# Editing an antibody against a molybdopterin synthase sulfur carrier

The target is the sulfur carrier subunit of molybdopterin synthase from Cyanophyceae, and the binder is an antibody Fv.

Target sequence: MTNTLKVTIKLFAAYQEAYGKSELALEFPQNTPVAAVRDRLISEHPQLSQWRDVTRFGINLQFVEPDTLLQDGDEVVLIPPVSGG

Starting design: VH: QVHLVQSGAEVKKPGASVKVSCKASGYNSTDRIMHWVRQAPGQRLEWMGWILPKDGLIRYSQKFQDRVTITRDTSASTAYMELSSLRSEDTAVYYCALEGSFDSEDRDAIWGQGTMVTVSS VL: DIVMTQSPDSLAVSLGERATINCKSSQNVYSSSNGKNYLAWYQQKPGQPPKLLFYWASNRASGVPDRFSGSGSGTDFTLTISSLQAEDVAVYYCHQSLYDVWTFGGGTKVEIK

Binder residues are marked HC (heavy chain) or LC (light chain), and unmarked residues belong to the target. Numbering is sequential along each chain and follows no antibody scheme. Every structure and binding effect here comes from computation, with nothing measured.

In the starting design, CDR-H2 covers a largely hydrophobic patch that includes Phe12, Leu61, Phe63, Val77 and Ile79, with HC Asp55 forming a salt bridge to Lys10. In CDR-H3, HC Glu99 pairs with Arg56, and HC Phe102 lies against Trp51, Val82 and their neighbors. CDR-L1 hydrogen-bonds to Gln50 and Asp53, while the target's tail, Ser83 to Gly85, reaches between the two chains.

Each variant is made from, and compared with, the best design so far, called the template.

## 1. HC Ala109→Gln and LC Ser97→Gln

With HC Ala109→Gln and LC Ser97→Gln, computed binding stays about level. HC Ala109 in CDR-H3 rests against Gly85, whereas its replacement finds no lasting partner. In CDR-L3, LC Gln97 grazes Val82 instead of Ser83 and Gly84. These small contacts with the tail seem to matter little, and the template stays.

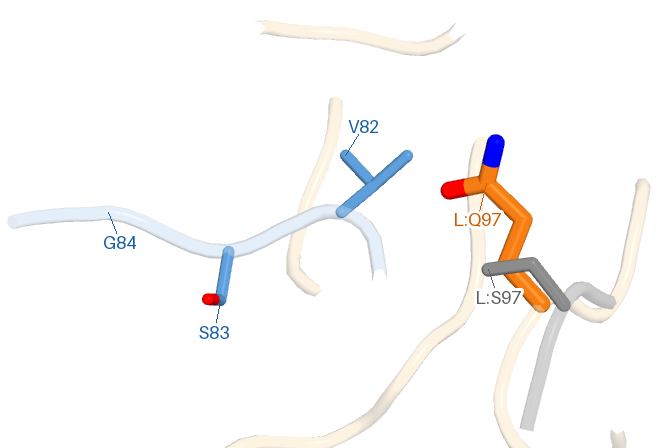
LC Ser97→Gln near Val82, Ser83 and Gly84, with the old side chain in gray, the new one in orange and target residues in blue. Dashes in these pictures mark polar contacts in a single prediction; a bond that most other predictions lack is treated as absent in the text.

## 2. HC Gly56→Ser and LC Ser31→Asp

HC Gly56→Ser together with LC Ser31→Asp is predicted to weaken binding severely. In the template, HC Gly56 skims Leu61 and LC Ser31 hydrogen-bonds to Asp53. The variant cannot be placed reliably, so its contacts are unknown. A carboxylate could repel Asp53, or serine could strain the CDR-H2 backbone where glycine fits.

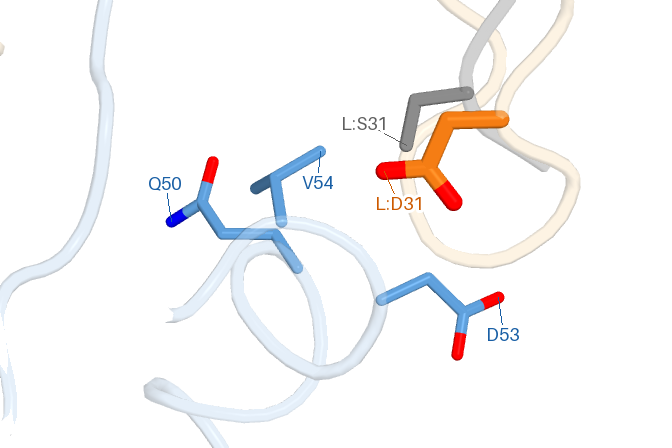
LC Ser31→Asp with Gln50, Asp53 and Val54.

## 3. HC Leu52→Pro

Predicted affinity decreases sharply with HC Leu52→Pro. The leucine spans Phe12 and Ile79 in the hydrophobic patch, and no dependable binding arrangement emerges without it. Proline has less reach, lacks an amide hydrogen and restricts the backbone, so it may distort CDR-H2 as well as remove that contact.

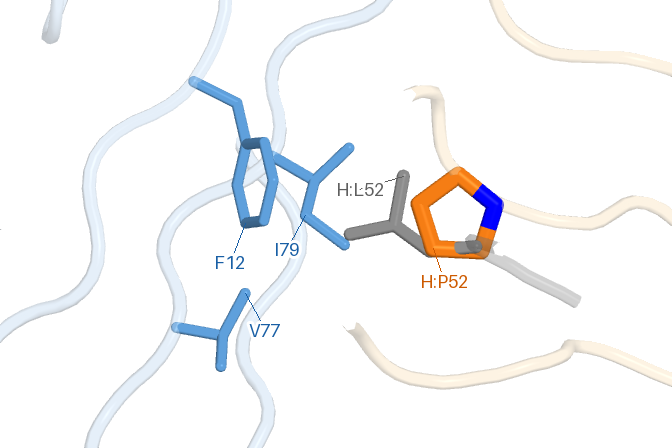
HC Leu52→Pro with Phe12, Val77 and Ile79.

## 4. LC Ala40→Gly and LC Trp102→Phe

The variant carrying LC Ala40→Gly and LC Trp102→Phe is expected to be a weaker binder. LC Gly40 loses the alanine's faint contact with Gly84 and Gly85, while LC Phe102 still meets Gly85 as the tryptophan does. Both edits shrink side chains around the target's tail and may loosen its enclosure.

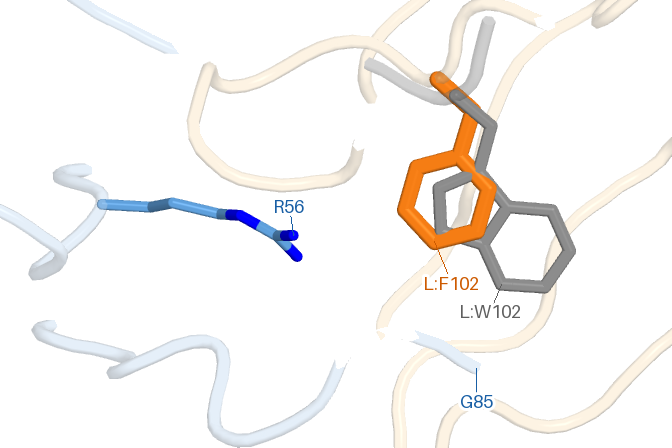
LC Trp102→Phe with Arg56 and Gly85.

## 5. HC Asp55→Phe

HC Asp55→Phe is predicted to stabilize the complex. The aspartate pairs with Lys10 and touches Phe12. Phenylalanine gives up the salt bridge, keeps Phe12 and reaches Val77. The Fv also shifts: HC Leu57 trades Val77 for Ile79, HC Arg59 gains a salt bridge to Glu65, and HC Ser101 settles against Ser83.

Covering more of the hydrophobic patch, along with this repositioning, appears to be worth more than the lost charge pair. This variant becomes the template.

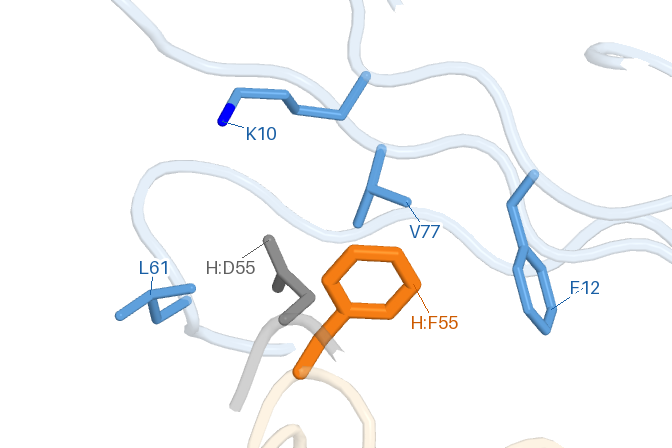
HC Asp55→Phe with Lys10, Phe12, Leu61 and Val77.

## 6. HC Ser101→Pro and LC Ser33→Val

Computed binding goes down with HC Ser101→Pro and LC Ser33→Val. HC Pro101 stays beside the tail but loses the serine's hydrogen bond to the Gly84 backbone. LC Val33 touches Trp51 but forfeits hydrogen bonds to the Gln50 backbone and to Asp53, and neighboring CDR-L1 bonds disappear too. HC Arg107 also approaches the like-charged Arg56. Removing two well-placed hydroxyls is a plausible cause, though their shares cannot be separated.

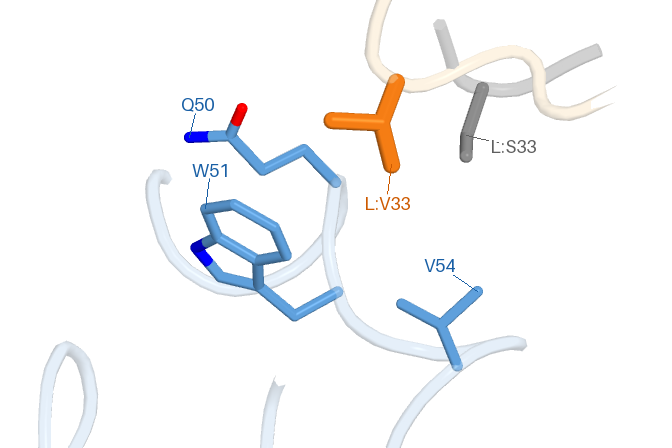
LC Ser33→Val with Gln50, Trp51 and Val54, the old binder overlaid on the new pose.

## 7. HC Phe102→Ser

HC Phe102→Ser is predicted to weaken binding. In this template, the phenylalanine touches Trp51, Pro81, Val82 and Ser83, and its backbone hydrogen-bonds to that of Val82. Serine retains only Trp51, and HC Ser101 loses its bond to Gly84. CDR-H3 seems to lose its hold on the start of the tail.

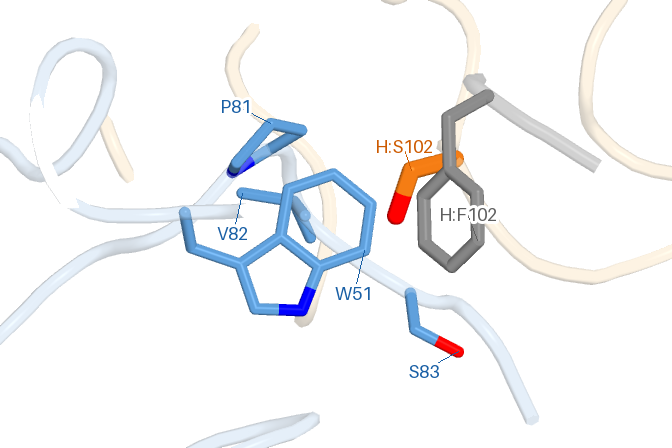
HC Phe102→Ser with Trp51, Pro81, Val82 and Ser83.

## 8. HC Phe102→Tyr

Predicted affinity decreases with HC Phe102→Tyr. The tyrosine keeps Trp51 but leaves Pro81, Val82 and Ser83 for Ala13 and Ala14, hydrogen-bonding to Glu17 and the Ala14 backbone. The Fv moves, and HC Ile33 and HC Trp50 both part from Arg56. The added hydroxyl may draw the loop toward new partners that do not repay these losses.

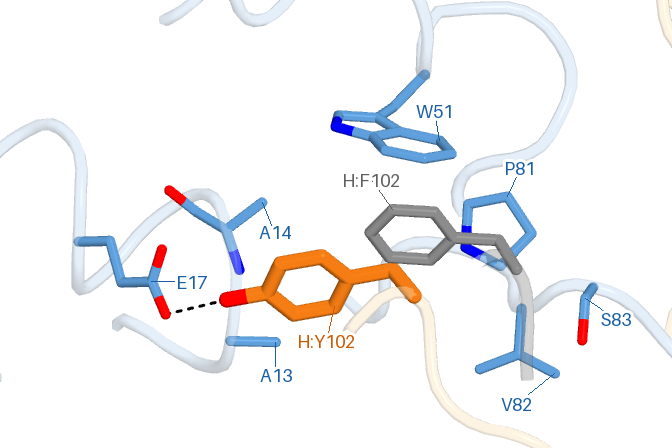
HC Phe102→Tyr with Ala13, Ala14, Glu17, Trp51 and Pro81 to Ser83.

## 9. HC Asp31→Thr and LC Tyr38→Leu

Combining HC Asp31→Thr with LC Tyr38→Leu is predicted to destabilize the complex badly. In the template, HC Asp31 of CDR-H1 lies on Phe12 and LC Tyr38 of CDR-L1 on Val54. The variant has no trustworthy placement, so contacts cannot explain the drop or assign it to either edit.

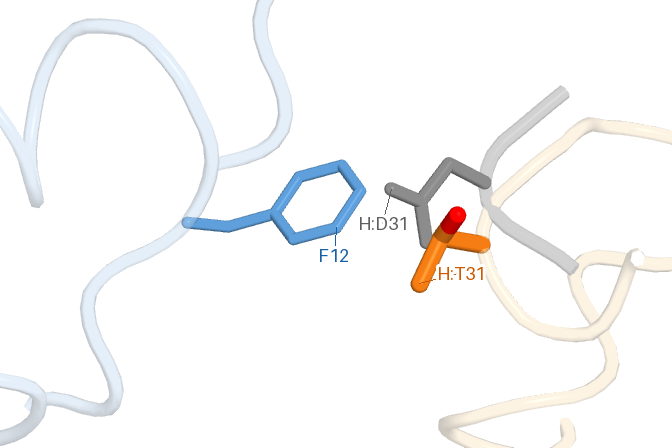
HC Asp31→Thr with Phe12.

## 10. HC Leu52→Val and LC Ser33→Glu

With HC Leu52→Val and LC Ser33→Glu, the design is expected to be a weaker binder. HC Val52 keeps Ile79 and also touches Phe12. LC Glu33 lies along Gln50, Arg52 and Asp53 without the serine's hydrogen bonds, bringing a negative charge near Asp53. The Fv shifts, and HC Ile33 and HC Trp50 leave Arg56. As in variant 6, losing the LC Ser33 bonds may contribute, but again a second edit is present.

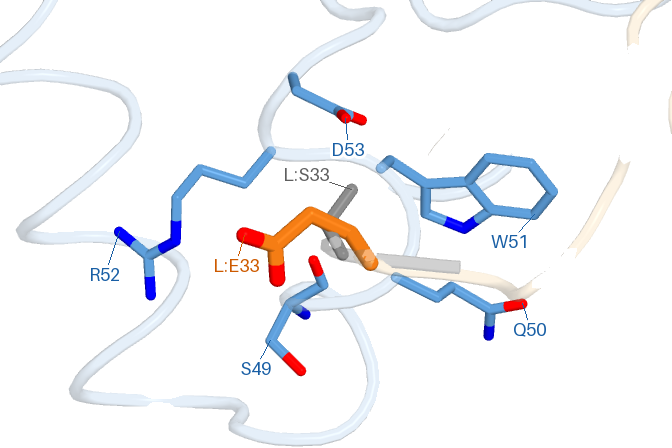
LC Ser33→Glu with the stretch from Ser49 to Asp53.

## 11. LC Ser32→Asn

LC Ser32→Asn makes computed binding go down. Both residues hydrogen-bond to Asp53 through their backbone, so the local contact is unchanged. Elsewhere, HC Phe102 loses touch with Trp51. The contacts offer no clear account of how the edit causes this.

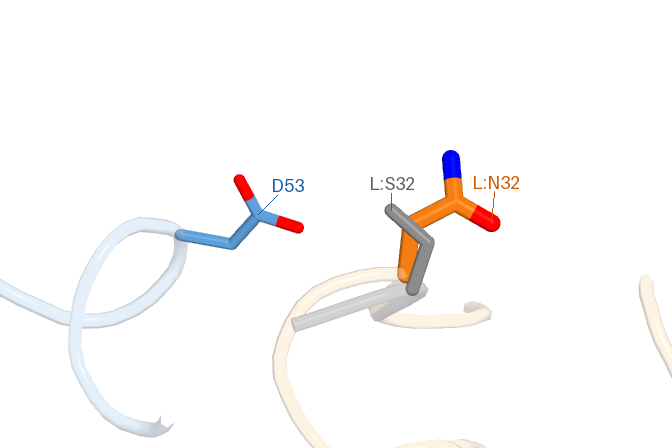
LC Ser32→Asn with Asp53.

## 12. HC Ile33→Leu and HC Phe102→Met

The pair HC Ile33→Leu and HC Phe102→Met is predicted to weaken binding. HC Leu33 only brushes Arg56, against which the isoleucine sits firmly, and HC Trp50 loses Arg56 as well. HC Met102 keeps Trp51 but none of the contacts from Pro81 to Ser83. Either loss could matter, and both echo variant 8.

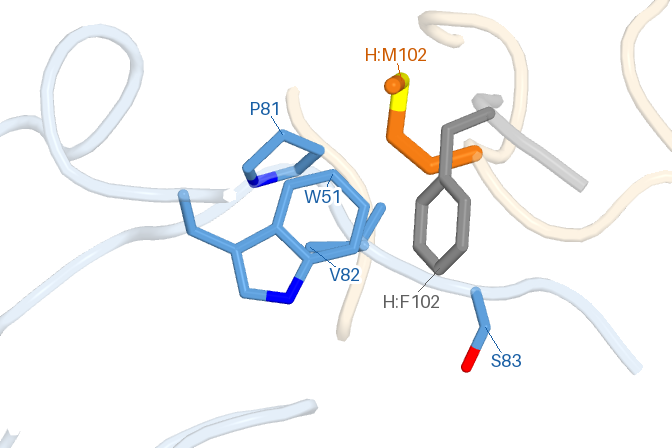
HC Phe102→Met with Trp51, Pro81, Val82 and Ser83.

## 13. HC Leu57→Ile and HC Phe102→Glu

Predicted affinity is essentially unchanged by HC Leu57→Ile with HC Phe102→Glu. HC Ile57 keeps the leucine's contacts with Gly58, Leu61, Gln62 and Ile79 and adds Phe63 and Val77. HC Glu102 holds Trp51 and Pro81 but loses Val82 and Ser83. A gain at one site may offset a loss at the other, or both edits may be nearly neutral. The template stays.

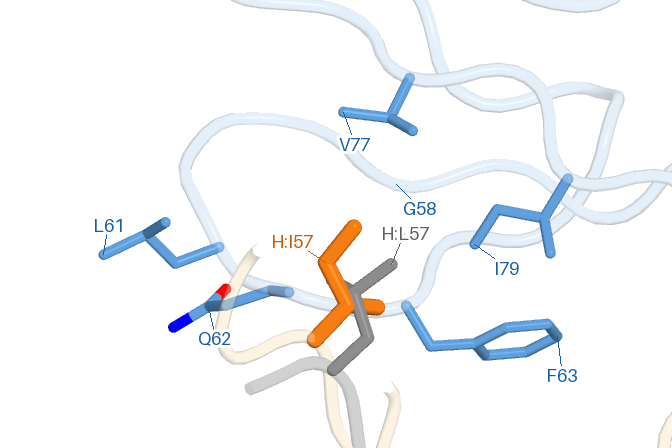
HC Leu57→Ile with Gly58, Leu61, Gln62, Phe63, Val77 and Ile79.

## 14. HC Leu57→Ile and LC Asn34→Arg

Computed binding goes up when HC Leu57→Ile is joined by LC Asn34→Arg. HC Ile57 leaves Gly58 and Gln62 and sits among Leu61, Phe63, Val77 and Ile79, an entirely hydrophobic set. LC Asn34 hydrogen-bonds to the Gln50 backbone, whereas LC Arg34 bonds to the Gln50 side chain and extends over Trp51 and Val54.

Arginine can offer both a polar tip and a long nonpolar stem, which may suit this mixed surface. Neither edit is tested alone, so the credit belongs to the pair. Both carry forward in the new template.

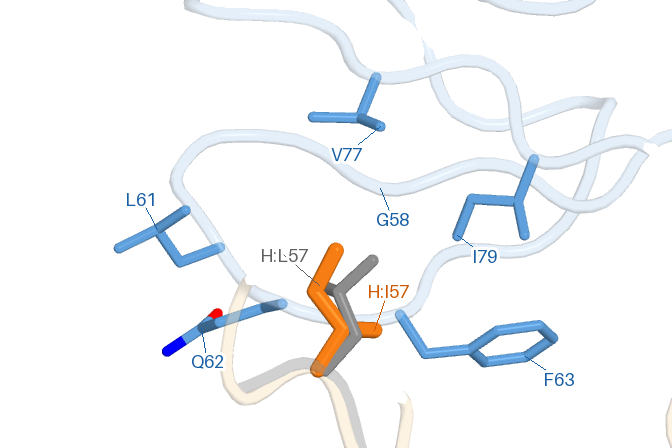
HC Leu57→Ile with Gly58, Leu61, Gln62, Phe63, Val77 and Ile79.

## 15. HC Ile57→Val

HC Ile57→Val is expected to give a much weaker binder. Valine keeps the isoleucine's partners and adds Gly58 and Gln62, and HC Ile58 gains a backbone hydrogen bond to Phe63. However, HC Ser101 loses Ser83, and HC Phe102 loses both Ser83 and Trp51. The shorter side chain may pull CDR-H2 inward at the expense of CDR-H3, although the contacts hardly explain so large a drop.

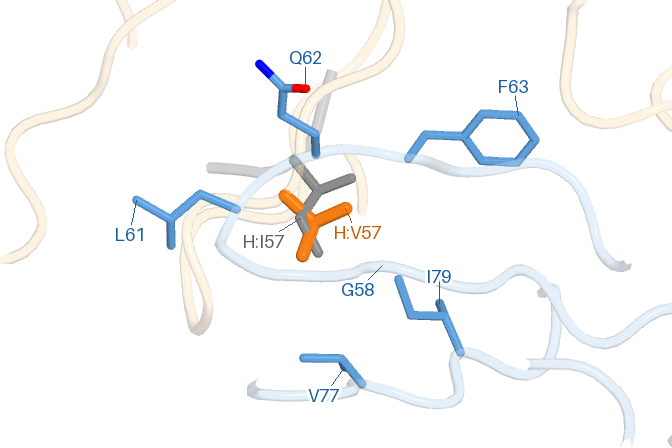
HC Ile57→Val with Gly58, Leu61, Gln62, Phe63, Val77 and Ile79.

## 16. HC Phe102→Thr

Computed binding holds roughly steady with HC Phe102→Thr. Threonine loses Ser83 but preserves Trp51, Pro81, Val82 and the backbone hydrogen bond to Val82. An aromatic ring therefore seems dispensable in this template. Serine, tyrosine and methionine all leave Pro81, while threonine and glutamate stay, suggesting that placement matters more than size. The template keeps its phenylalanine.

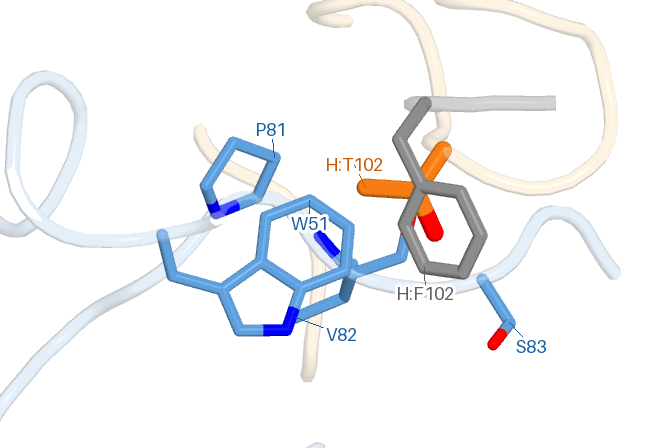
HC Phe102→Thr with Trp51, Pro81, Val82 and Ser83.

## 17. HC Lys54→Pro and LC Arg34→Lys

Predicted affinity decreases steeply with HC Lys54→Pro and LC Arg34→Lys. LC Lys34 reproduces the arginine's contacts with Gln50, Trp51 and Val54, but HC Pro54 loses the lysine's contact with Phe12. HC Asp31 also leaves Phe12, and HC Phe102 loses Trp51 and its bond to Val82. A proline distorting CDR-H2 is the likelier cause, though the edits are not tested separately.

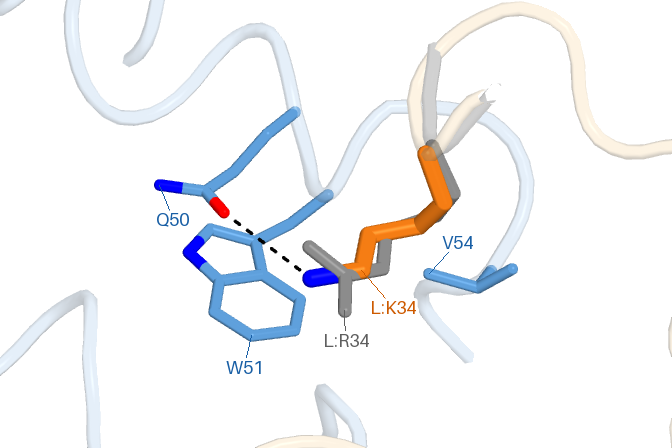
LC Arg34→Lys with Gln50, Trp51 and Val54.

## 18. HC Asp31→Ile and LC Ser31→Lys

Together, HC Asp31→Ile and LC Ser31→Lys are predicted to destabilize the complex. HC Ile31 touches Phe12 just as the aspartate does. LC Lys31 lies against Asp53 and Val54 but loses the serine's hydrogen bond to Asp53 and forms no salt bridge in its place. Opposite charge alone may be a poor substitute for a short, well-aimed hydroxyl, though the HC edit could also contribute.

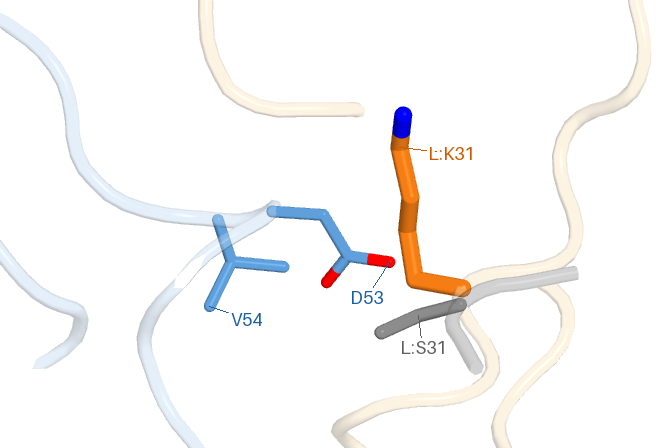
LC Ser31→Lys with Asp53 and Val54.

## The resulting design

The best design is variant 14, which carries HC Asp55→Phe, HC Leu57→Ile and LC Asn34→Arg. It is expected to be a much stronger binder than the starting design, and its interface is predicted with confidence.

Final sequence: VH: QVHLVQSGAEVKKPGASVKVSCKASGYNSTDRIMHWVRQAPGQRLEWMGWILPKFGIIRYSQKFQDRVTITRDTSASTAYMELSSLRSEDTAVYYCALEGSFDSEDRDAIWGQGTMVTVSS VL: DIVMTQSPDSLAVSLGERATINCKSSQNVYSSSRGKNYLAWYQQKPGQPPKLLFYWASNRASGVPDRFSGSGSGTDFTLTISSLQAEDVAVYYCHQSLYDVWTFGGGTKVEIK

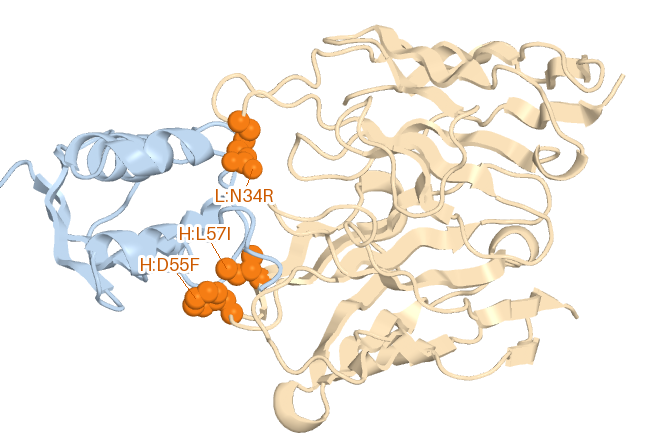
The whole final complex, with the target in pale blue, the binder in pale orange and side chains that differ from the start as orange spheres.

## What this target wants from a binder

The predictions favor hydrophobic coverage of Phe12, Leu61, Phe63, Val77 and Ile79, supplied here by HC Leu52, HC Phe55 and HC Ile57. The ring at HC 55 is preferred even at the cost of a salt bridge, and HC 57 appears to need more length than valine offers. Nearby, the best design pairs Arg56 with HC Glu99, flanks it with HC Ile33 and HC Trp50, and pairs Glu65 with HC Arg59.

Around Gln50 and Asp53, the predictions favor small hydrogen-bonding serines at LC 31 to 33, with the long LC Arg34 reaching Trp51 and Val54. At the tail, they favor a Gly84 hydrogen bond from HC Ser101 and a residue at HC 102, such as phenylalanine or threonine, that stays against Trp51, Pro81 and Val82.

The predictions argue against prolines in CDR-H2, acidic side chains beside Asp53, smaller residues around Gly85 and edits that draw CDR-H3 off the tail. Several of these cautions rest on paired edits and remain tentative.